Editing a minibinder against a Clostridium DUF1643 protein

The surface this binder covers combines aromatic side chains, a scattering of acidic ones and a stretch of accessible backbone. It belongs to a DUF1643 domain-containing protein from Clostridium, and the sequence here may be a single domain of it. The binder is a 74-residue minibinder that meets the target with three strands and nearby loops. All structures and outcomes here come from a structure prediction model, and none has been tested by experiment.

Target sequence: MGVIRYPKYTQRDLSRSLFDIKSDRCFKLSISLSRVKKNKVLIIGRNPKRLEDDSCNNVTKRIVKFLRAKEEYGNYISTVEMVNLFVVYDFEEVQYNKGYRNFICGNEDNFEIEGKRIKNDDVIKQAIEESSEIILAWGEPIKGIESLYNERIEKVLKILRECLIDSNEEKNIYTIGDLSVKGYPKHPLAWSFRDAVKVY

Starting binder: SNYDADNVYVEVGVMKTKRGLKYLVVIKDIETGKVFEIYNLTLKELEKLIEETKDPKLKRKMQEALEKMLEKMQ

The two are predicted to dock like this:
């Protein structure tokens, strides 16, 4: 198997996930927690975190523990899915130029995984379309790419609004706790068990 | 990979990350722009990929793209 290990989850539990090992990117993490329960929760975050040992896997574990502790969700969750503004794991300072914009966002034209065209914005759109419970959790901008960060947010919010308009199904859009002063939802690492689930 | 080494273009870029330099290797169809491969590698991993590439034309194109990138970094 490639770079990614599954210390807590089997390949079957992660079978709906969309990893690209060659480019070291993750377009969607989907964790099947139960086959008999029906609730699915979509998190729209900043960028993926690697599935590793207990110390490195704490974002995913924190999300599941948080959701299970909330009365709105409890132990009824069948699936947790995460899609993100960016598809690369490990960047905090980037020598950014226009040539890498599409790579870190995951929106290259004609890119394929196993013969299927994949763009991050299409994956995000499909995940939103398939979900009725959506939590915005990208956090404040990464230093040095604030403009690109905010462009990504605007694009994702546009996709979300369009999906809400086109949907016959009711969708609930939440954040955890208060937005920051500048209006950004908390990243999952900043979630407190005392934070309320708030309507966005 | 189902592409002909005669019909591809290889680009090598570099990205600084908190874990060091990573090299982006993109192999594209010359005429259509179809992306056949994107790799995100350390320098060691890229050198190994080139070493393990069987097609001599593709290997040469990768070596040349890497050398150009390294010269630019000087």
């Amino acid at each position: 198997m490639g770079v990614i290990r599954y210390p807590k989850y089997t390949q079957r539990d992660l079978s709906r996930s969309l990893f690209d090992i060659k480019s070291d990117r993750c377009f969607k993490l989907s964790i099947s927690l139960s086959r008999v329960k029906k609730n699915k929760v979509l998190i729209i975050g900043r960028n993926p975190k690697r599935l590793e040992d207990d110390s490195c896997n704490n974002v995913t574990k924190r999300i599941v523990k948080f959701l299970r502790a909330k009365e709105e969700y409890g132990n009824y969750i069948s699936t947790v899915e995460m899609v993100n503004l960016f598809v690369v794991y490990d960047f905090e300072e980037v020598q950014y130029n226009k040539g890498y914009r599409n790579f870190i966002c995951g929106n290259e034209d004609n890119f394929e995984i196993e013969g299927k065209r994949i763009k991050n914005d299409d994956v995000i759109k499909q995940a939103i379309e398939e979900s009725s419970e959506i939590i915005l959790a990208w956090g404040e901008p990464i230093k040095g790419i604030e403009s690109l960060y905010n462009e990504r947010i605007e694009k994702v919010l546009k996709i979300l609004r369009e999906c809400l308009i086109d949907s016959n199904e009711e969708k609930n859009i939440y954040t955890i706790g208060d937005l920051s002063v500048k209006g950004y939802p908390k990243h999952p690492l900043a979630w407190s068990f005392r934070d309320a689930v708030k309507v966005y | 990979s189902n592409y002909d080494a005669d019909n591809v273009y290889v680009e090598v870029g570099v990205m600084k990350t908190k874990r060091g330099l990573k090299y982006l290797v993109v192999i594209k169809d010359i005429e259509t722009g179809k992306v056949f491969e994107i790799y995100n590698l350390t320098l060691k991993e890229l050198e190994k990929l080139i070493e393990e590439t069987k097609d001599p034309k593709l290997k040469r194109k990768m070596q040349e793209a890497l050398e150009k990138m390294l010269e630019k970094m000087q």

At the start, binder L24 rests on target Y100 and F103, while binder I38 lies against target S23, F103, E108 and F111. Binder N40 pairs its backbone with target K22. Each mutant is made from the best design so far, called the parent, and is compared with it. Edits always refer to binder residues.

Problem: What does I38A, in the binder's third strand, do?

Solution: Predicted binding is weaker, and the parent stays. Besides its side-chain packing, I38 forms a backbone hydrogen bond with target S23. With alanine, the model cannot place the binder confidently. A lone methyl group probably leaves too much space unfilled beside target F103 and F111.

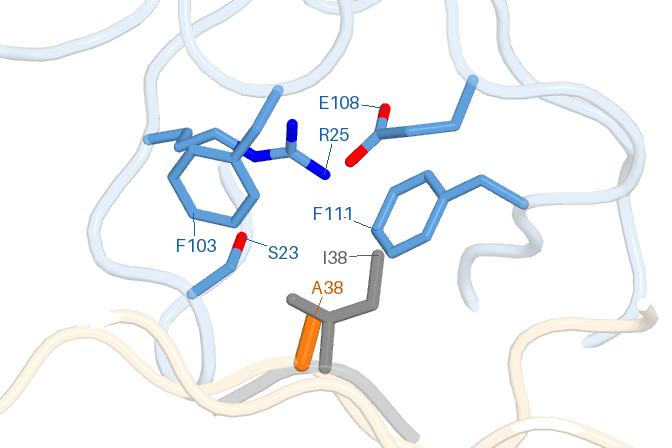
I38A near target S23, F103, E108 and F111, with the old side chain gray, the new one orange and target residues blue. Only one of the repeated predictions is pictured each time, with dashes for its possible hydrogen bonds; only those that persist from model to model count as bonds in the text.

Problem: How does loop edit V35Y fare together with I38L?

Solution: The pair makes predicted binding much weaker and is dropped. Both original residues touch target F111, and the mutant has no reliable pose. Tyrosine adds bulk, while leucine branches farther from the backbone than isoleucine. Either could spoil the fit, and their effects cannot be separated.

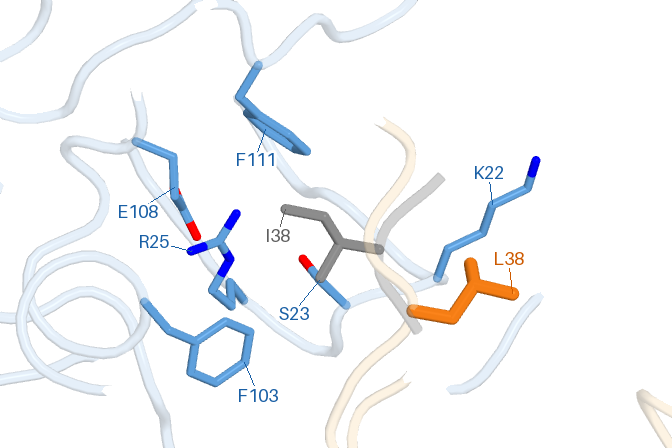
I38L laid onto the parent's pose, near target S23, F103 and F111.

Problem: What happens with G13T, in the first strand?

Solution: Predicted binding is about the same, so the glycine stays. It only grazes target Y100, and threonine only grazes target N97. The pose shifts: binder N2 gains a hydrogen bond to target E112 and binder V35 meets target E108, but binder K34 loses its salt bridge to E112. These changes may roughly cancel.

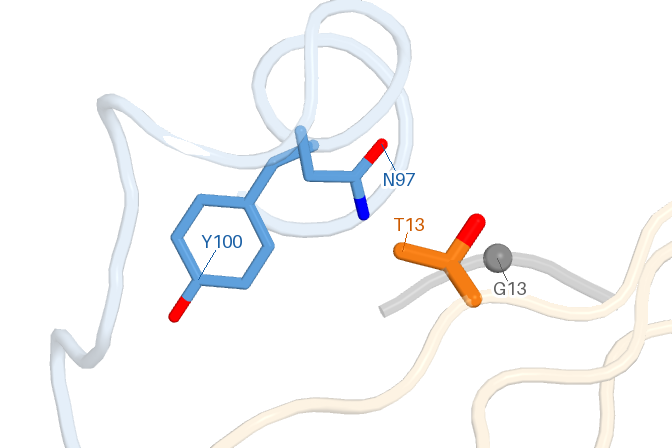
G13T beside target N97 and Y100.

Problem: What comes of combining R19L, in a loop, with E37F, in the third strand?

Solution: This mutant is predicted to bind more weakly and is set aside. Binder R19 lies against target D90, close to the like charge of target R50, and binder E37 forms a salt bridge with target K22. The mutant's placement is uncertain. Losing that bridge may outweigh any relief from repulsion, though neither edit is tested alone.

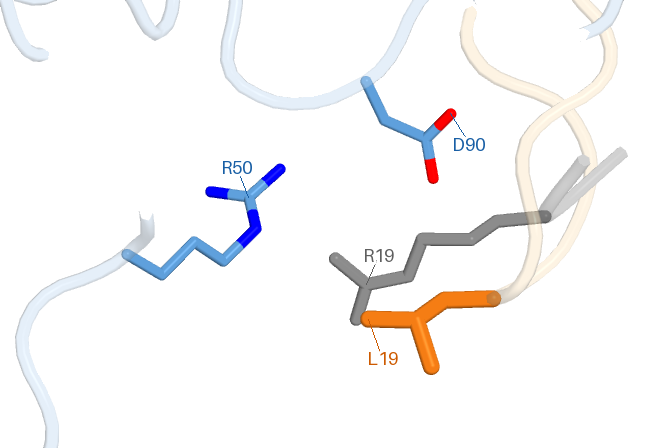
R19L near target R50 and D90.

Problem: How does the second strand respond to V26F?

Solution: Predicted binding is stronger, and this mutant becomes the parent. Valine has no steady contact with the target, whereas phenylalanine reaches target Y100. The added ring-to-ring packing is the likely reason, and it seems to be worth more than the salt bridge lost between binder K34 and target E112.

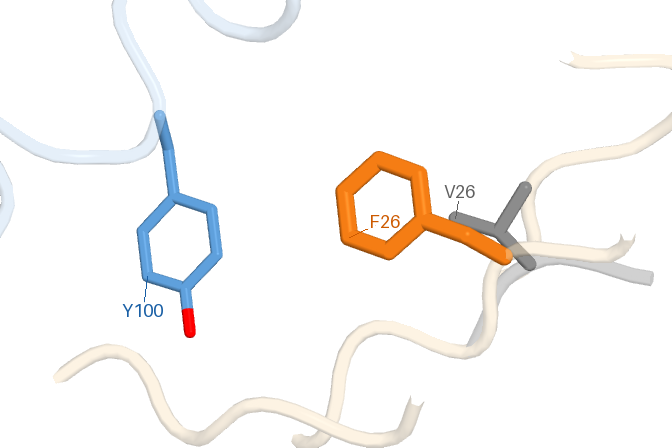
V26F beside target Y100.

Problem: What is the effect of L24E, in the second strand, with I38T?

Solution: Much weaker binding is predicted, and neither edit is kept. The two original side chains share target F103, and the model finds no convincing pose without them. Putting a carboxylate and a hydroxyl against aromatic rings probably costs contact with water while offering little in return.

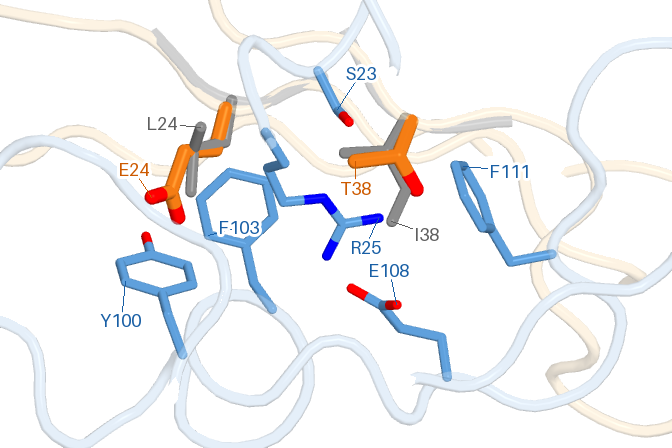
L24E and I38T laid onto the parent's pose, near target Y100, F103 and F111.

Problem: And if those positions take rings, with L24H and I38F?

Solution: Predicted binding falls far below the parent's, so both edits are discarded. The parent's packing from target Y100 across to F111 gives way to an uncertain pose. Flat, rigid rings may fit poorly where branched aliphatic chains sit, and histidine adds polarity too. This pair alone cannot show which matters more.

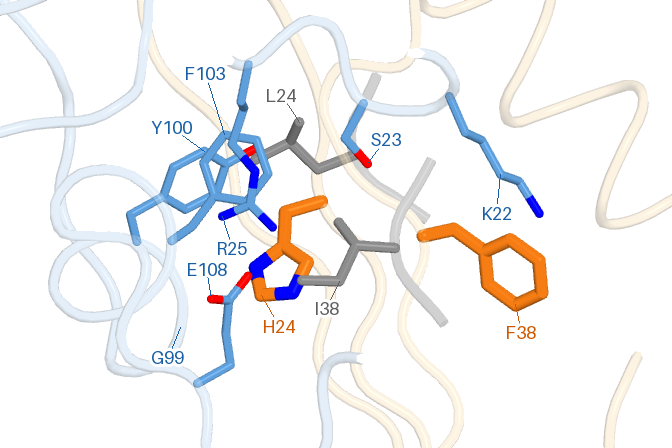
L24H and I38F near target S23, Y100 and F103.

Problem: What do the loop edits N2K and K18R do?

Solution: They leave predicted binding essentially unchanged and are not carried forward. Position 2 has no steady contact as either residue. Binder K18 rests on target D90 in this parent, while arginine lies against target E92 and forms a salt bridge with it. Exposed charge pairs compete with water, which may explain why the new one brings no clear gain.

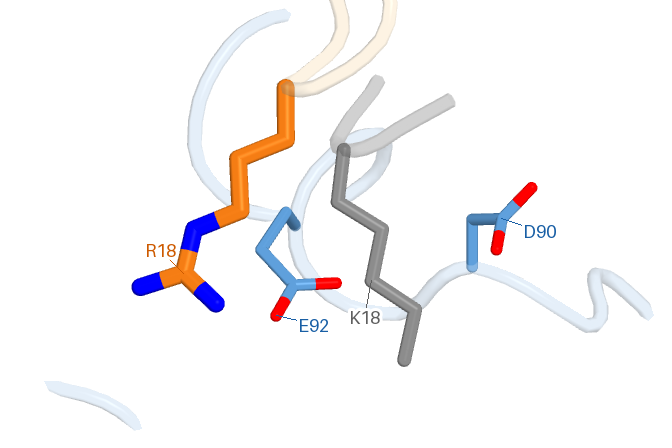
K18R near target D90 and E92.

Problem: How does the third strand take I38P?

Solution: The result is weaker predicted binding, and isoleucine remains. Proline still touches target F103 and F111 but no longer reaches S23 or E108. Binder M15 also loses contact with target N97, and binder E37 loses its bridge to target K22. Proline's short reach and constrained backbone probably loosen the strand's fit.

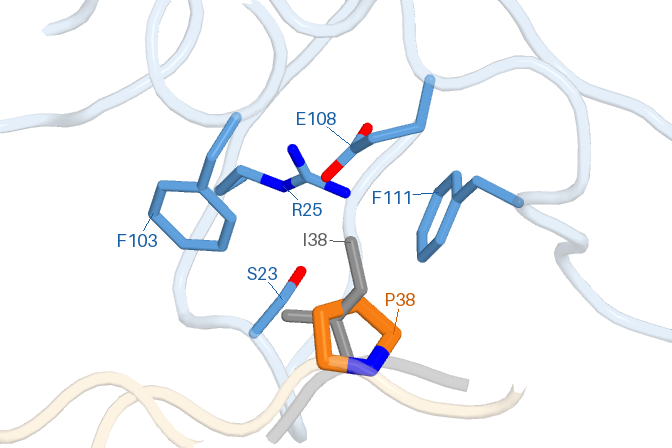
I38P near target S23, F103, E108 and F111.

Problem: What follows from K16N, in the first strand, plus K18Y?

Solution: Predicted binding holds about level, and the parent is retained. Asparagine gives up the lysine's packing against target E93 and Y96 but keeps the backbone hydrogen bond to target N97. Tyrosine at 18 rests on target D90, as lysine did. Neither positive charge appears essential here.

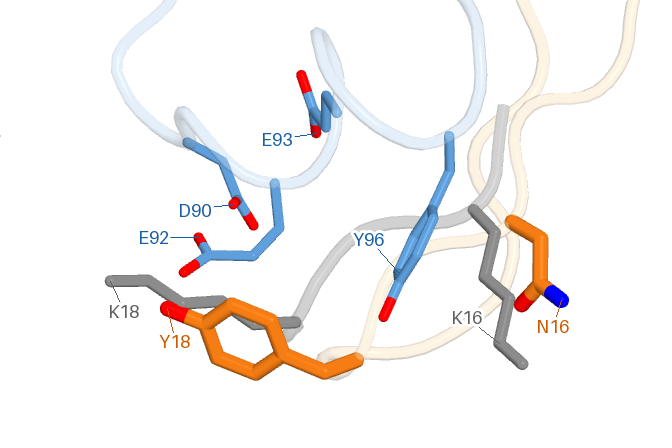
K16N and K18Y near target D90, E93 and Y96.

Problem: How does R19K fare alongside L24F?

Solution: The mutant is far weaker in predicted binding and is left behind. No dependable pose emerges. Lysine preserves the positive charge that sits near target R50, so the larger chemical change is the ring replacing leucine against target Y100 and F103. Crowding there is plausible, but R19K may contribute.

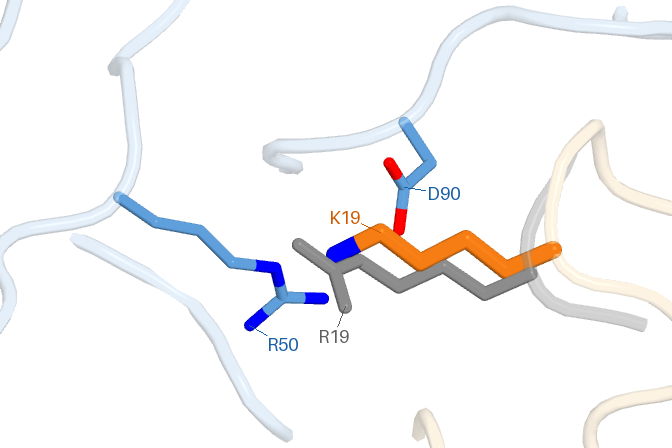
R19K laid onto the parent's pose, near target R50 and D90.

Problem: What does I38F do by itself?

Solution: It makes predicted binding much weaker and is rejected. Isoleucine's contacts with target S23, F103, E108 and F111 give way to a pose the model cannot settle. Since alanine and proline also lose ground, this spot seems to need a particular size and shape. I38F could also account for the earlier result with L24H, leaving the histidine's own effect unknown.

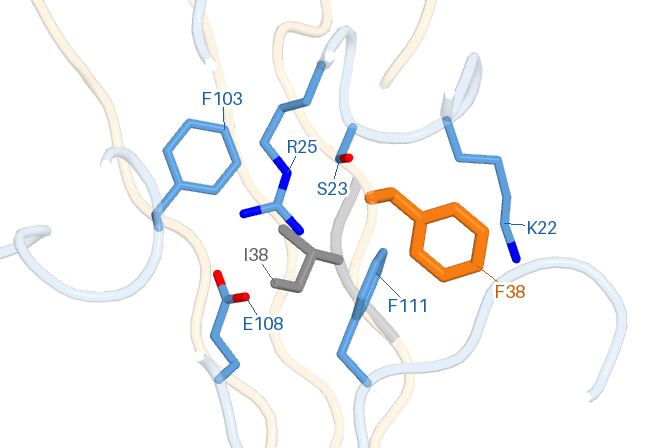
I38F laid onto the parent's pose, near target S23, F103, E108 and F111.

Problem: What happens when the first strand takes M15F and K16H?

Solution: Predicted binding is much stronger, making this the new parent. Methionine touches target N97 and F103, and phenylalanine keeps both while adding E93 and I104. Histidine retains the lysine's contact with target Y96 and its backbone hydrogen bond to N97, but loses E93. Broader nonpolar packing at 15 is an attractive explanation, although the gain belongs to the pair.

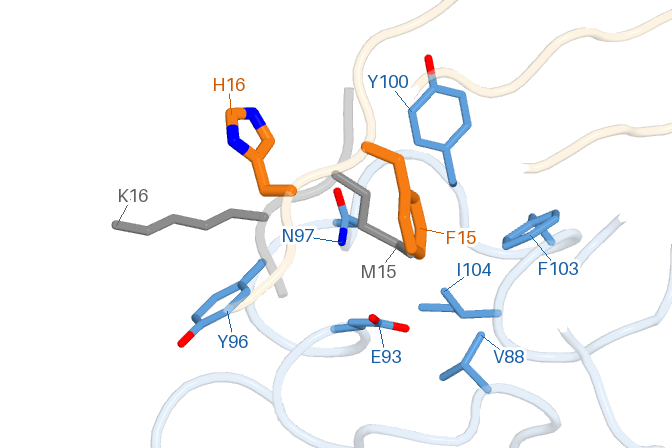
M15F and K16H near target E93, Y96, N97, F103 and I104.

Problem: What is the outcome of L24P with N40I, in the second and third strands?

Solution: Predicted binding weakens greatly, and the parent stands. Proline keeps target Y100 but loses F103. Isoleucine preserves the backbone pairing with target K22 and the packing on S23, D24 and F103, but lacks asparagine's hydrogen bond to the S23 backbone. Salt bridges from binder K18 to target E92 and from binder K22 to target D24 disappear. Binder V14 gains a backbone hydrogen bond to target Y100 and binder T17 meets target E93, apparently too little to compensate.

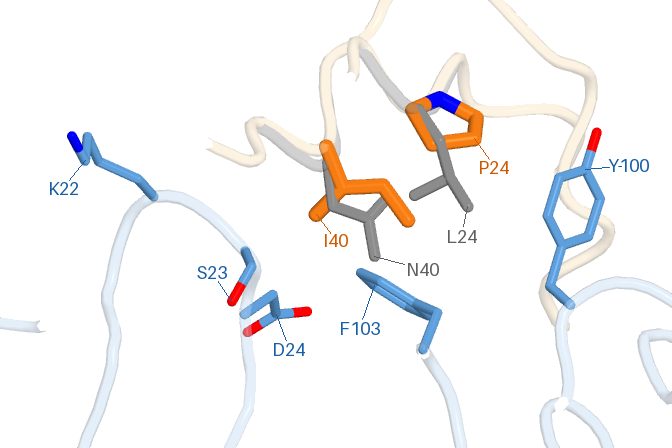
L24P and N40I near target K22, S23, D24, Y100 and F103.

Problem: What do F15Q and H16I do to the first strand?

Solution: They give much weaker predicted binding and are not adopted. In the parent, F15 spans target E93, N97, F103 and I104, and H16 leans on target Y96. The mutant cannot be placed with confidence. Polar glutamine is probably a poor substitute against F103 and I104, though isoleucine at 16 may share responsibility.

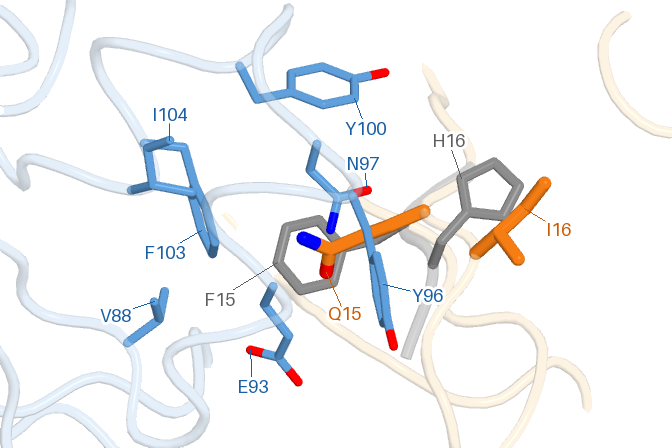
F15Q and H16I laid onto the parent's pose, near target Y96, N97, F103 and I104.

The best design overall carries V26F, M15F and K16H. Its predicted binding is much stronger than that of the starting binder, and its modelled interface is confident.

Final binder: SNYDADNVYVEVGVFHTKRGLKYLVFIKDIETGKVFEIYNLTLKELEKLIEETKDPKLKRKMQEALEKMLEKMQ

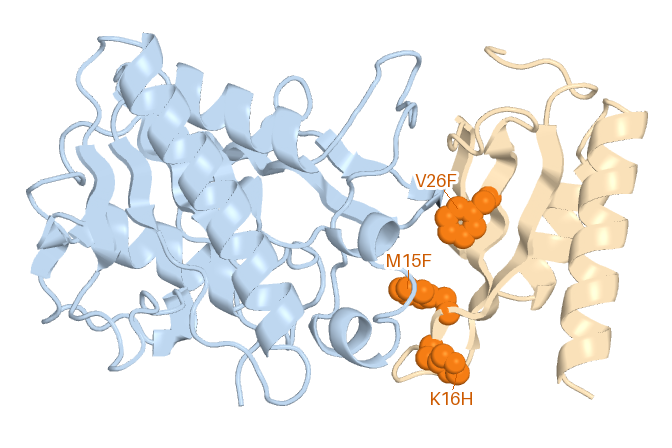
The final complex, with the target pale blue, the binder pale orange and side chains that differ from the start as orange spheres.

The predictions favor a binder that covers target Y100, F103, I104 and F111 with closely fitted nonpolar side chains. Phenylalanine suits binder position 26, where it reaches Y100, and position 15, at least alongside H16. Position 38 favors isoleucine over alanine, proline or phenylalanine. Leucine is the best-supported choice at 24, although every replacement there comes with a second edit.

Around that core, the predictions favor keeping binder N40 hydrogen-bonded to the target backbone at K22 and S23, along with the salt bridges from binder E37 to target K22 and from binder K22 to target D24. Positions 2, 13, 16 and 18 appear more tolerant, and swapping in arginine at 18 brings no evident benefit. The changes to avoid are polar groups at 15, 24 or 38, prolines at 24 or 38, and aromatic rings at those two positions, where the fit seems already snug.